# Fitting a nanobody to a DUF721 domain-containing protein

This site on a DUF721 domain-containing protein posed a mixed chemical problem. Exposed hydrophobic side chains ran across a loop, a helix and a strand edge, and a binder had to cover them while accommodating the charges and backbone groups in between. All structures and binding outcomes here were computed, not measured.

Target: MKNIREILSSRRVFGGIKIENLMILDCVWKKEMKDFSSYCDVHSIEGRILFVKVASSVIRNEMYIKKDEIIKRINKHFNYNFIKDIKFI

Starting nanobody: EVQLVESGGGLVQAGESLRLSCAASGSTSNILLMGWYRQPPGKQREGVAAINSGGLILYAESVKGRFAISKANAKNTVYLQMNSLRPEDTAVYYCKVDLESDDYWGQGTQVTVSS

The two are predicted to dock like this:
Amino acid sequence: MKNIREILSSRRVFGGIKIENLMILDCVWKKEMKDFSSYCDVHSIEGRILFVKVASSVIRNEMYIKKDEIIKRINKHFNYNFIKDIKFI
Amino acid sequence: EVQLVESGGGLVQAGESLRLSCAASGSTSNILLMGWYRQPPGKQREGVAAINSGGLILYAESVKGRFAISKANAKNTVYLQMNSLRPEDTAVYYCKVDLESDDYWGQGTQVTVSS
């Protein structure tokens, strides 16, 4: 039986997002985005929007074209719609 | 072991700003997440802002656009810049650090916002 006490007492949440997901997201990003990892970094998450710093306009355009694919690949690791959108900054 | 030293709290008027600091010392190389929680009078403690080892930031909805978290990696110090303060921001603010299976809390610093 999934214990209700673990669900209620061990929940670590900021703004509807589990803290554990924050701790894991850098690893998920590096795993899924290894081809771009030297050119961009995850900056912040606000209201399920992921803000990503990008050092190159060429790479930014390539990631923008692939944005929907990137979102799906990240969300697959979390088994729910964790990220709704990505903004490049 | 990790020790946390909080500073920067106090009494201010609505609309003013405060900056909280939390310096971590001890076995700090394994800190995965640093953050701020607050406990308003008569309420449960709630998360305010957090920043992970890679610099990813999250805010509580109630403080978005007003508070900014940042860190100085060389000093293992996290900051909370609190702007446009409101009476409902009145709380004891706690620094917290998370490692993989352990966490550590500061002793808390009082922030009081009067109208």

Numbering is sequential along each chain and follows no antibody scheme.

Initially, the nanobody's CDR1 leucines lay against target I19 and M23. CDR2 paired with the target strand at H43 and I45 and also reached target F14, L22 and D26, while CDR3 formed a salt bridge to target R12. Each design was built on the best design so far, with all substitutions in the nanobody.

## A50V

A50V in CDR2 made predicted binding stronger and was carried forward. Both alanine and valine rested against target F14, while binder L58 lost its contact with target L22. Valine may have covered the aromatic ring more fully, but the contacts did not clearly explain the gain.

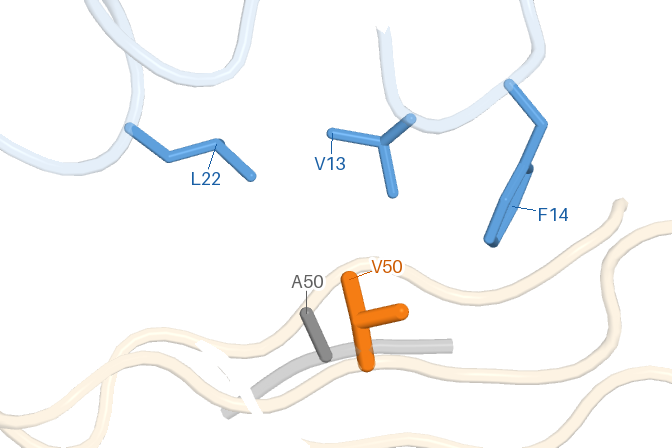
A50V near target V13, F14 and L22, with the old side chain gray, the new one orange and target residues blue. These views use one predicted model apiece and draw its polar contacts as dashes; the description keeps to bonds found in a majority of the models.

## G55K

With G55K in CDR2, the model rated binding much less likely. Glycine had only grazed target H43, and the lysine design could not be placed reliably. Glycine allows backbone angles that other residues resist, which may have mattered in this loop.

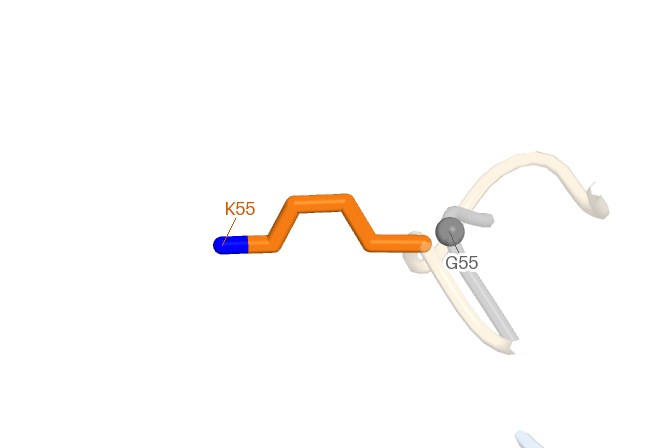
G55K, with no target residue near enough to draw.

## N52Q

Predicted binding was far weaker with N52Q in CDR2. Asparagine had hydrogen-bonded to target D26 and the backbone of target L22, whereas glutamine gave no dependable complex. Its extra methylene probably pushed the amide out of position.

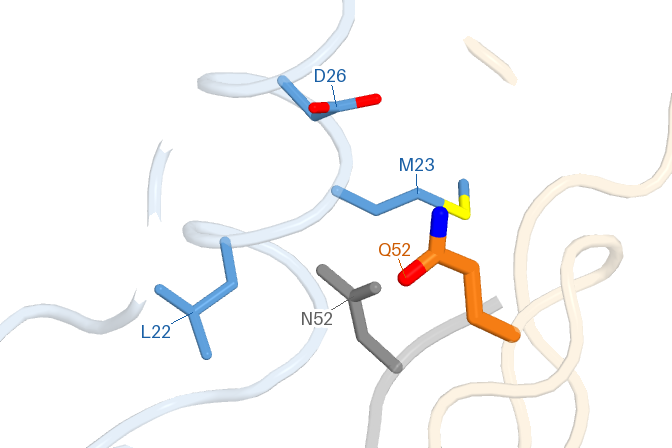
N52Q beside target L22, M23 and D26.

## L56R

L56R in CDR2 weakened predicted binding. Leucine had nestled against target L22, V42 and S44, and arginine left the binding mode uncertain. Burying a charge on this largely nonpolar patch was probably costly.

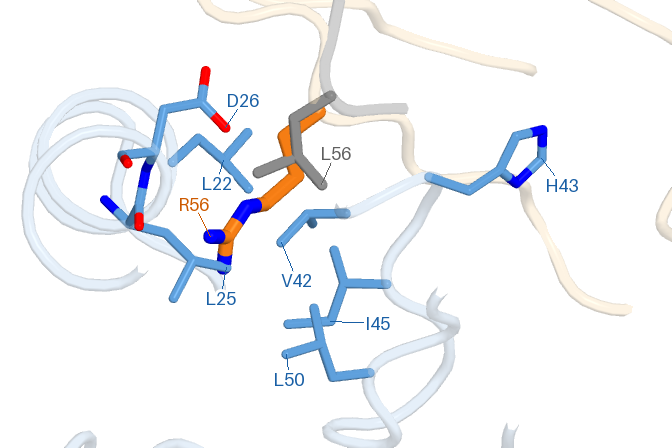
L56R overlaid on the earlier pose, near target L22, D26 and V42.

## L56V

The design with L56V was much less likely to bind, by the model. No convincing complex emerged, although valine kept the position hydrophobic. Being shorter and branched nearer the backbone, it may have lacked leucine's reach toward target L22, V42 and S44.

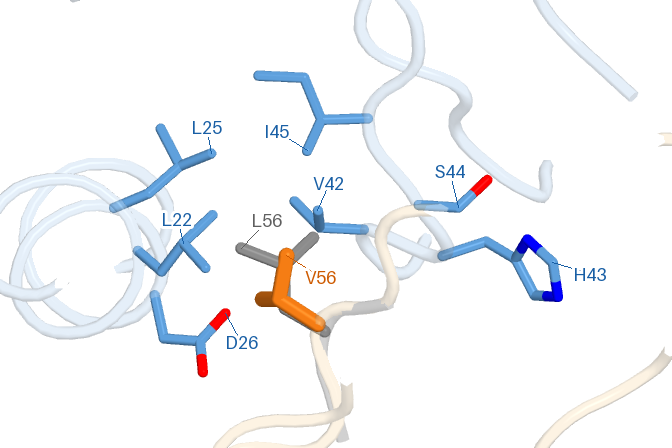
L56V overlaid on the earlier pose, near target L22, V42 and S44.

## L99V

In CDR3, L99V gave weaker predicted binding. Leucine had made a backbone hydrogen bond to target R11, and the variant had no reliable placement. Valine offers the same backbone groups, so that contact alone did not explain the loss.

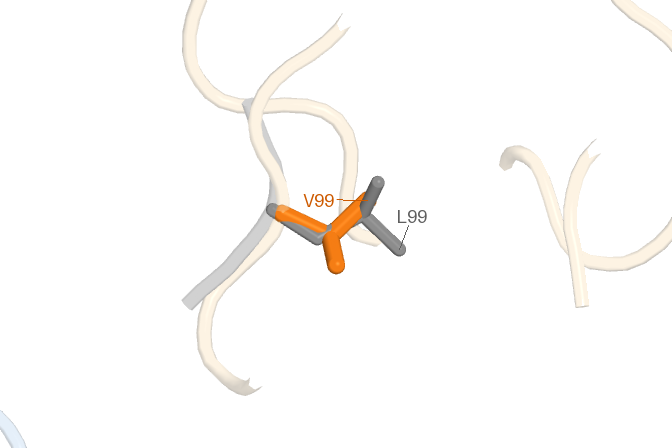
L99V overlaid on the earlier pose, with no target residue close enough to show.

## D98I

D98I in CDR3 sharply weakened predicted binding. Aspartate had formed a salt bridge with target R11 and touched target I19, but isoleucine yielded no trustworthy complex. Added hydrocarbon apparently could not make up for the lost charge pair.

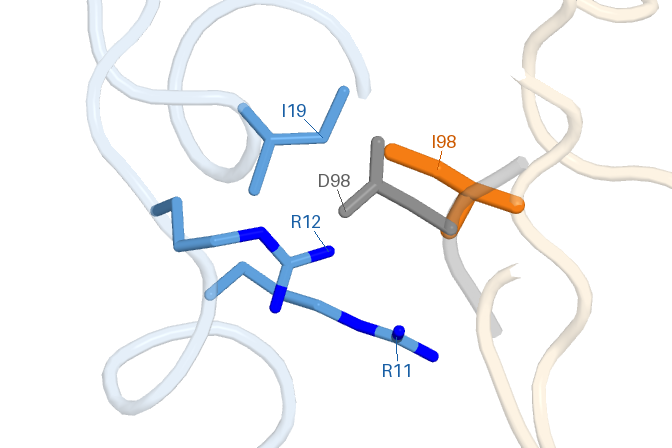
D98I with target R11, R12 and I19.

## G55S

The model found G55S much less likely to bind. Glycine's faint contact with target H43 gave way to an unresolved binding mode. That even small serine fared so poorly suggested a need for glycine's backbone freedom.

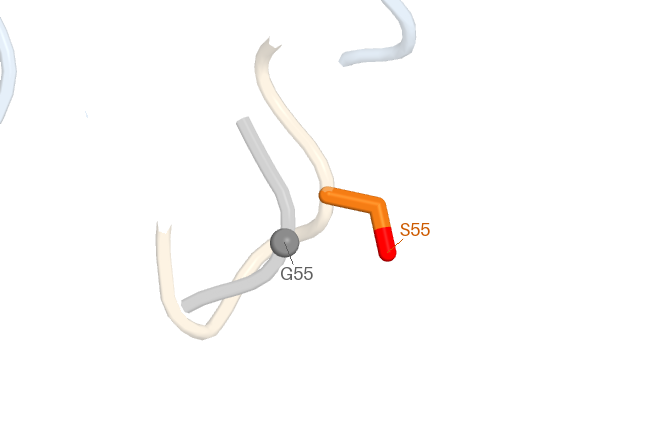
G55S, with no target residue within drawing distance.

## L58I and D98L

Together, L58I in CDR2 and D98L made predicted binding weaker. Binder L58 had covered target V13, F14, I17 and I45, and binder D98 had paired with target R11. No credible complex remained. Altered branching, the missing charge or both could have been responsible.

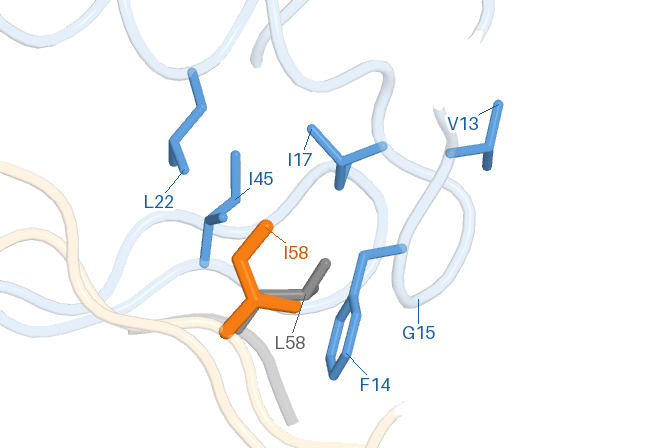
L58I among target V13, F14, I17 and I45.

## L32D

Predicted binding became far weaker with L32D in CDR1. Leucine had lain against target L8 and M23, and the aspartate design found no clear docking position. A carboxylate is expensive to strip of water, and these nonpolar partners probably offered little in return.

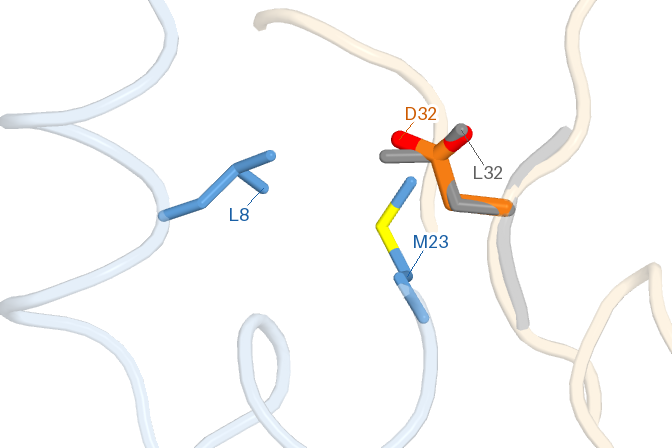
L32D overlaid on the earlier pose, beside target L8 and M23.

## G54R

G54R in CDR2 left the design much less likely to bind, by the model. Glycine had just brushed target D26. Arginine could in principle pair with that acid, but no reliable complex appeared, perhaps because of crowding or loop strain.

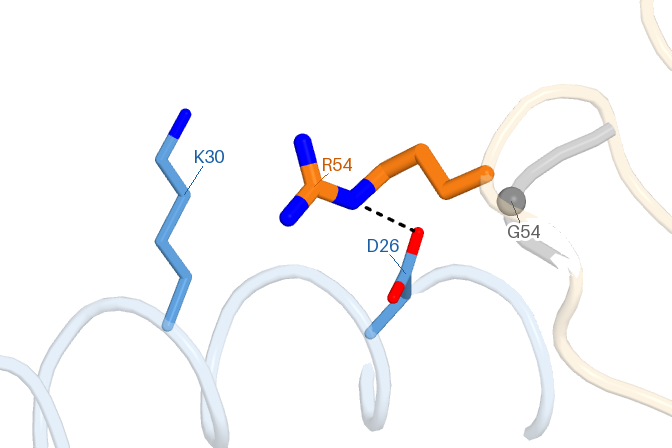
G54R near target D26 and K30.

## N52S and L56W

Combining N52S and L56W made predicted binding much stronger, and both joined A50V in the best design so far. Serine kept the hydrogen bond to target D26 but gave up the one to the target L22 backbone. Tryptophan retained leucine's contacts with target V42 and S44, and traded target L22 for L25, D26, W29 and L50.

Nearby, binder S53 and G54 gained backbone hydrogen bonds to target D26, and binder L33 reached target L22. The broad indole ring plausibly bridged helix and strands while the smaller serine let the loop settle closer. Neither substitution was tried alone, so the gain belonged to the pair.

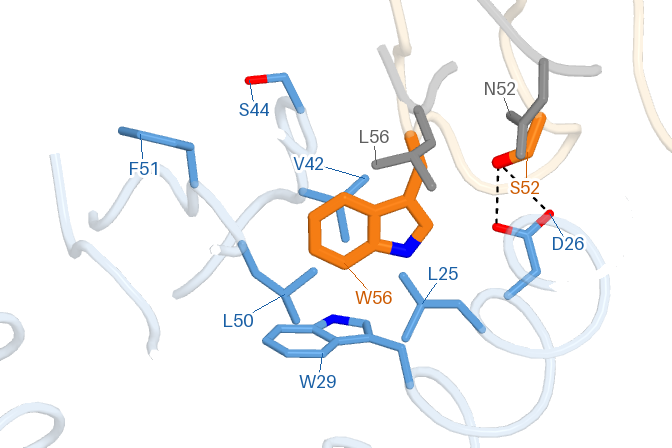
L56W and N52S with target L25, D26, W29, V42, S44 and L50.

## I57M

I57M in CDR2 strengthened predicted binding and was kept. The backbone-to-backbone hydrogen bonds with target H43 and I45 persisted, and side-chain packing extended from target S44 to include H43. Flexible, unbranched methionine probably lay along the strand more easily.

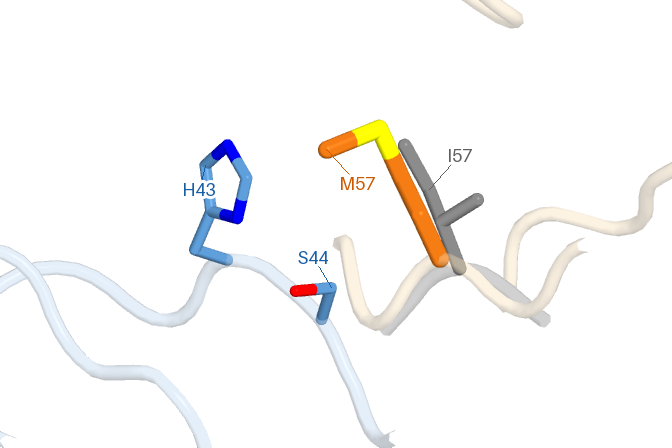
I57M against target H43 and S44.

## W56I

With W56I, predicted binding was weaker. Isoleucine touched target L22, L25, D26, V42 and S44, but lacked tryptophan's contacts with target W29, L50 and V52. It seemed too small to fill the same space.

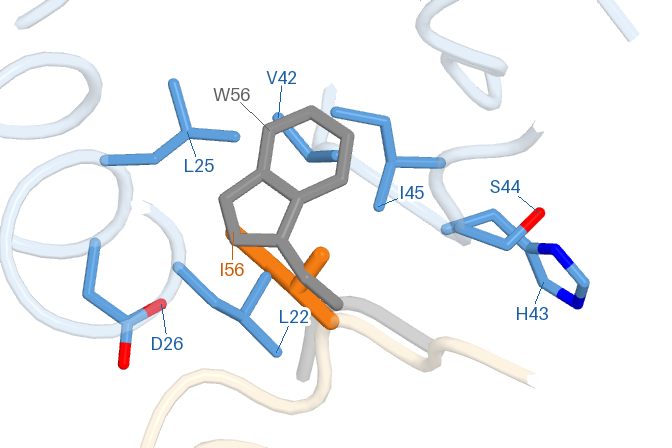
W56I among target L22, L25, D26, V42 and S44.

## E100P

E100P in CDR3 left predicted binding essentially unchanged and was not retained. Glutamate had skimmed target K2, and proline was similarly marginal against target R11. Binder W56 picked up target I45 without evident benefit. This peripheral side chain appeared to contribute little.

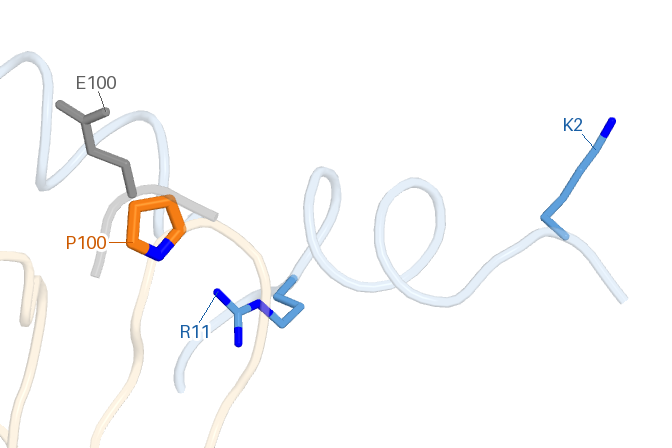
E100P near target K2 and R11.

## L33Q and G55D

Pairing L33Q in CDR1 with G55D made binding much less likely in the model. Leucine had covered target I19, L22 and M23, while glycine had lightly touched target D26, V42 and H43. The new complex was too uncertain to interpret. Lost hydrophobic packing, loop strain or repulsion from target D26 could each have contributed.

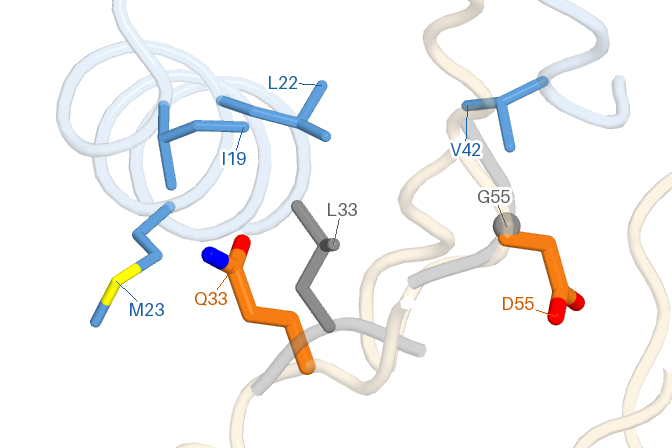
L33Q and G55D with target I19, L22, M23 and V42.

## W56Q

W56Q produced far weaker predicted binding. Tryptophan had spanned target L25, W29, V42, S44, L50 and V52, whereas glutamine gave no well-defined arrangement. Its smaller, polar side chain presumably suited this hydrophobic pocket poorly.

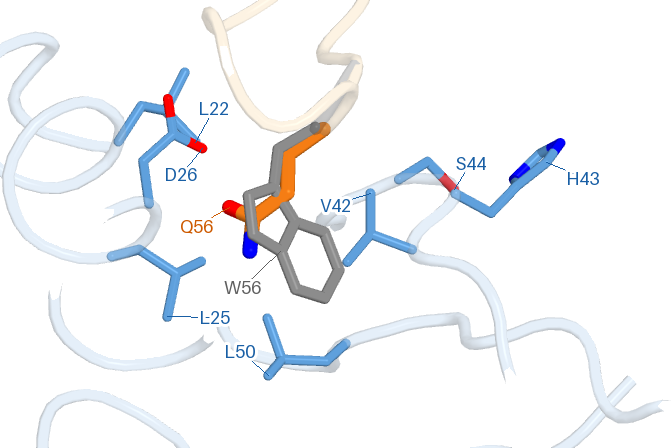
W56Q overlaid on the earlier pose, near target L25, V42 and L50.

## V50A

The reversion V50A gave stronger predicted binding and became the best design so far. Alanine still touched target F14. Binder W56 gained target I45 as binder L58 lost it, and binder L99 and E100 gained backbone hydrogen bonds to target R12. Valine had helped earlier, so the preferred size here probably depended on the rest of CDR2.

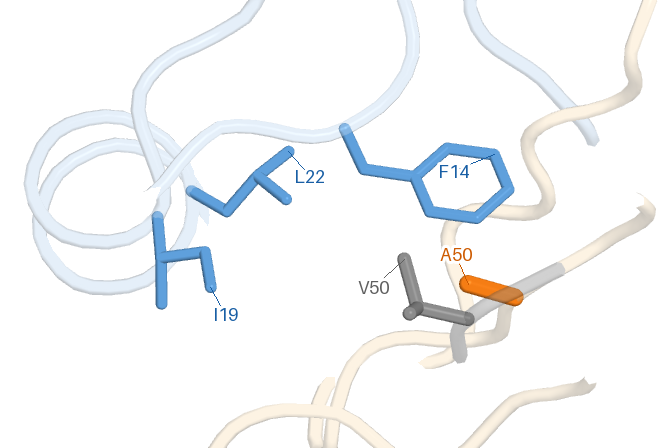
V50A beside target F14, I19 and L22.

## A50Y and D98F

Predicted binding weakened when A50Y and D98F were introduced together. Tyrosine contacted target I19 as well as F14, and phenylalanine lay against target R12 and I19 without aspartate's salt bridge to R12. Binder D103 paired with that arginine instead, and binder L58 regained target I45. However, binder Y37 lost target F14, and binder E100 lost its hydrogen bond to target R12. The rings may have displaced better interactions, though their separate effects were unknown.

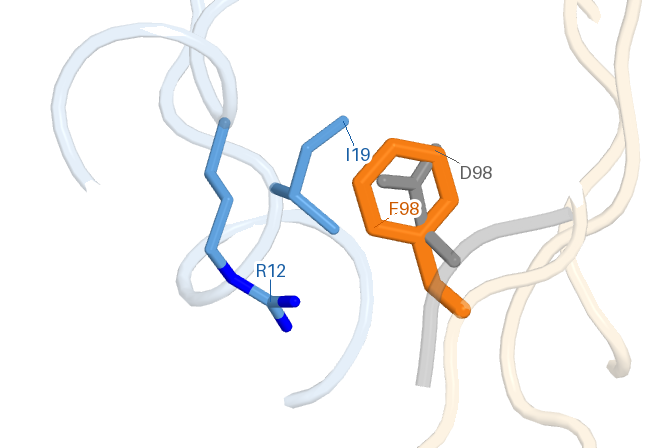
D98F with target R12 and I19.

## The final design: N52S, L56W and I57M

The best design overall came from the V50A reversion and carried N52S, L56W and I57M. Its predicted binding was much stronger than the starting nanobody's, and its interface was modelled with confidence.

Final nanobody: EVQLVESGGGLVQAGESLRLSCAASGSTSNILLMGWYRQPPGKQREGVAAISSGGWMLYAESVKGRFAISKANAKNTVYLQMNSLRPEDTAVYYCKVDLESDDYWGQGTQVTVSS

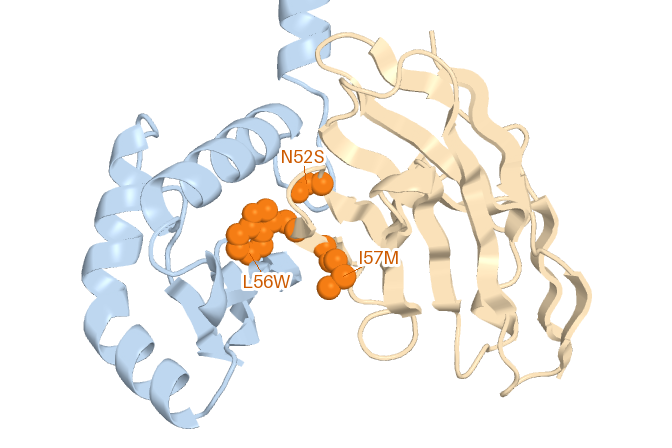
The final complex, with the target pale blue, the binder pale orange and side chains differing from the start as orange spheres.

## What this target wanted

The predictions favored an interface centered on CDR2. Binder position 56 did best as a large aromatic reaching target L25, W29, V42 and L50, together with a small hydrogen-bonding residue at binder 52 facing target D26. Methionine suited binder 57, whose backbone paired with the target strand.

Around that core, the model favored retaining binder leucines 32, 33 and 58 on the hydrophobic surface, binder Y37 and A50 against target F14, and binder D98 near the target's loop arginines. Support for binder 33 and 58 came only from contacts and paired substitutions, and Y37 was never varied.

On the binder, the predictions argued against replacing glycines 54 and 55, lengthening 52, putting smaller or polar residues at 56, placing an acid at 32, using valine at 99, or trading the charge at 98 for hydrophobic bulk.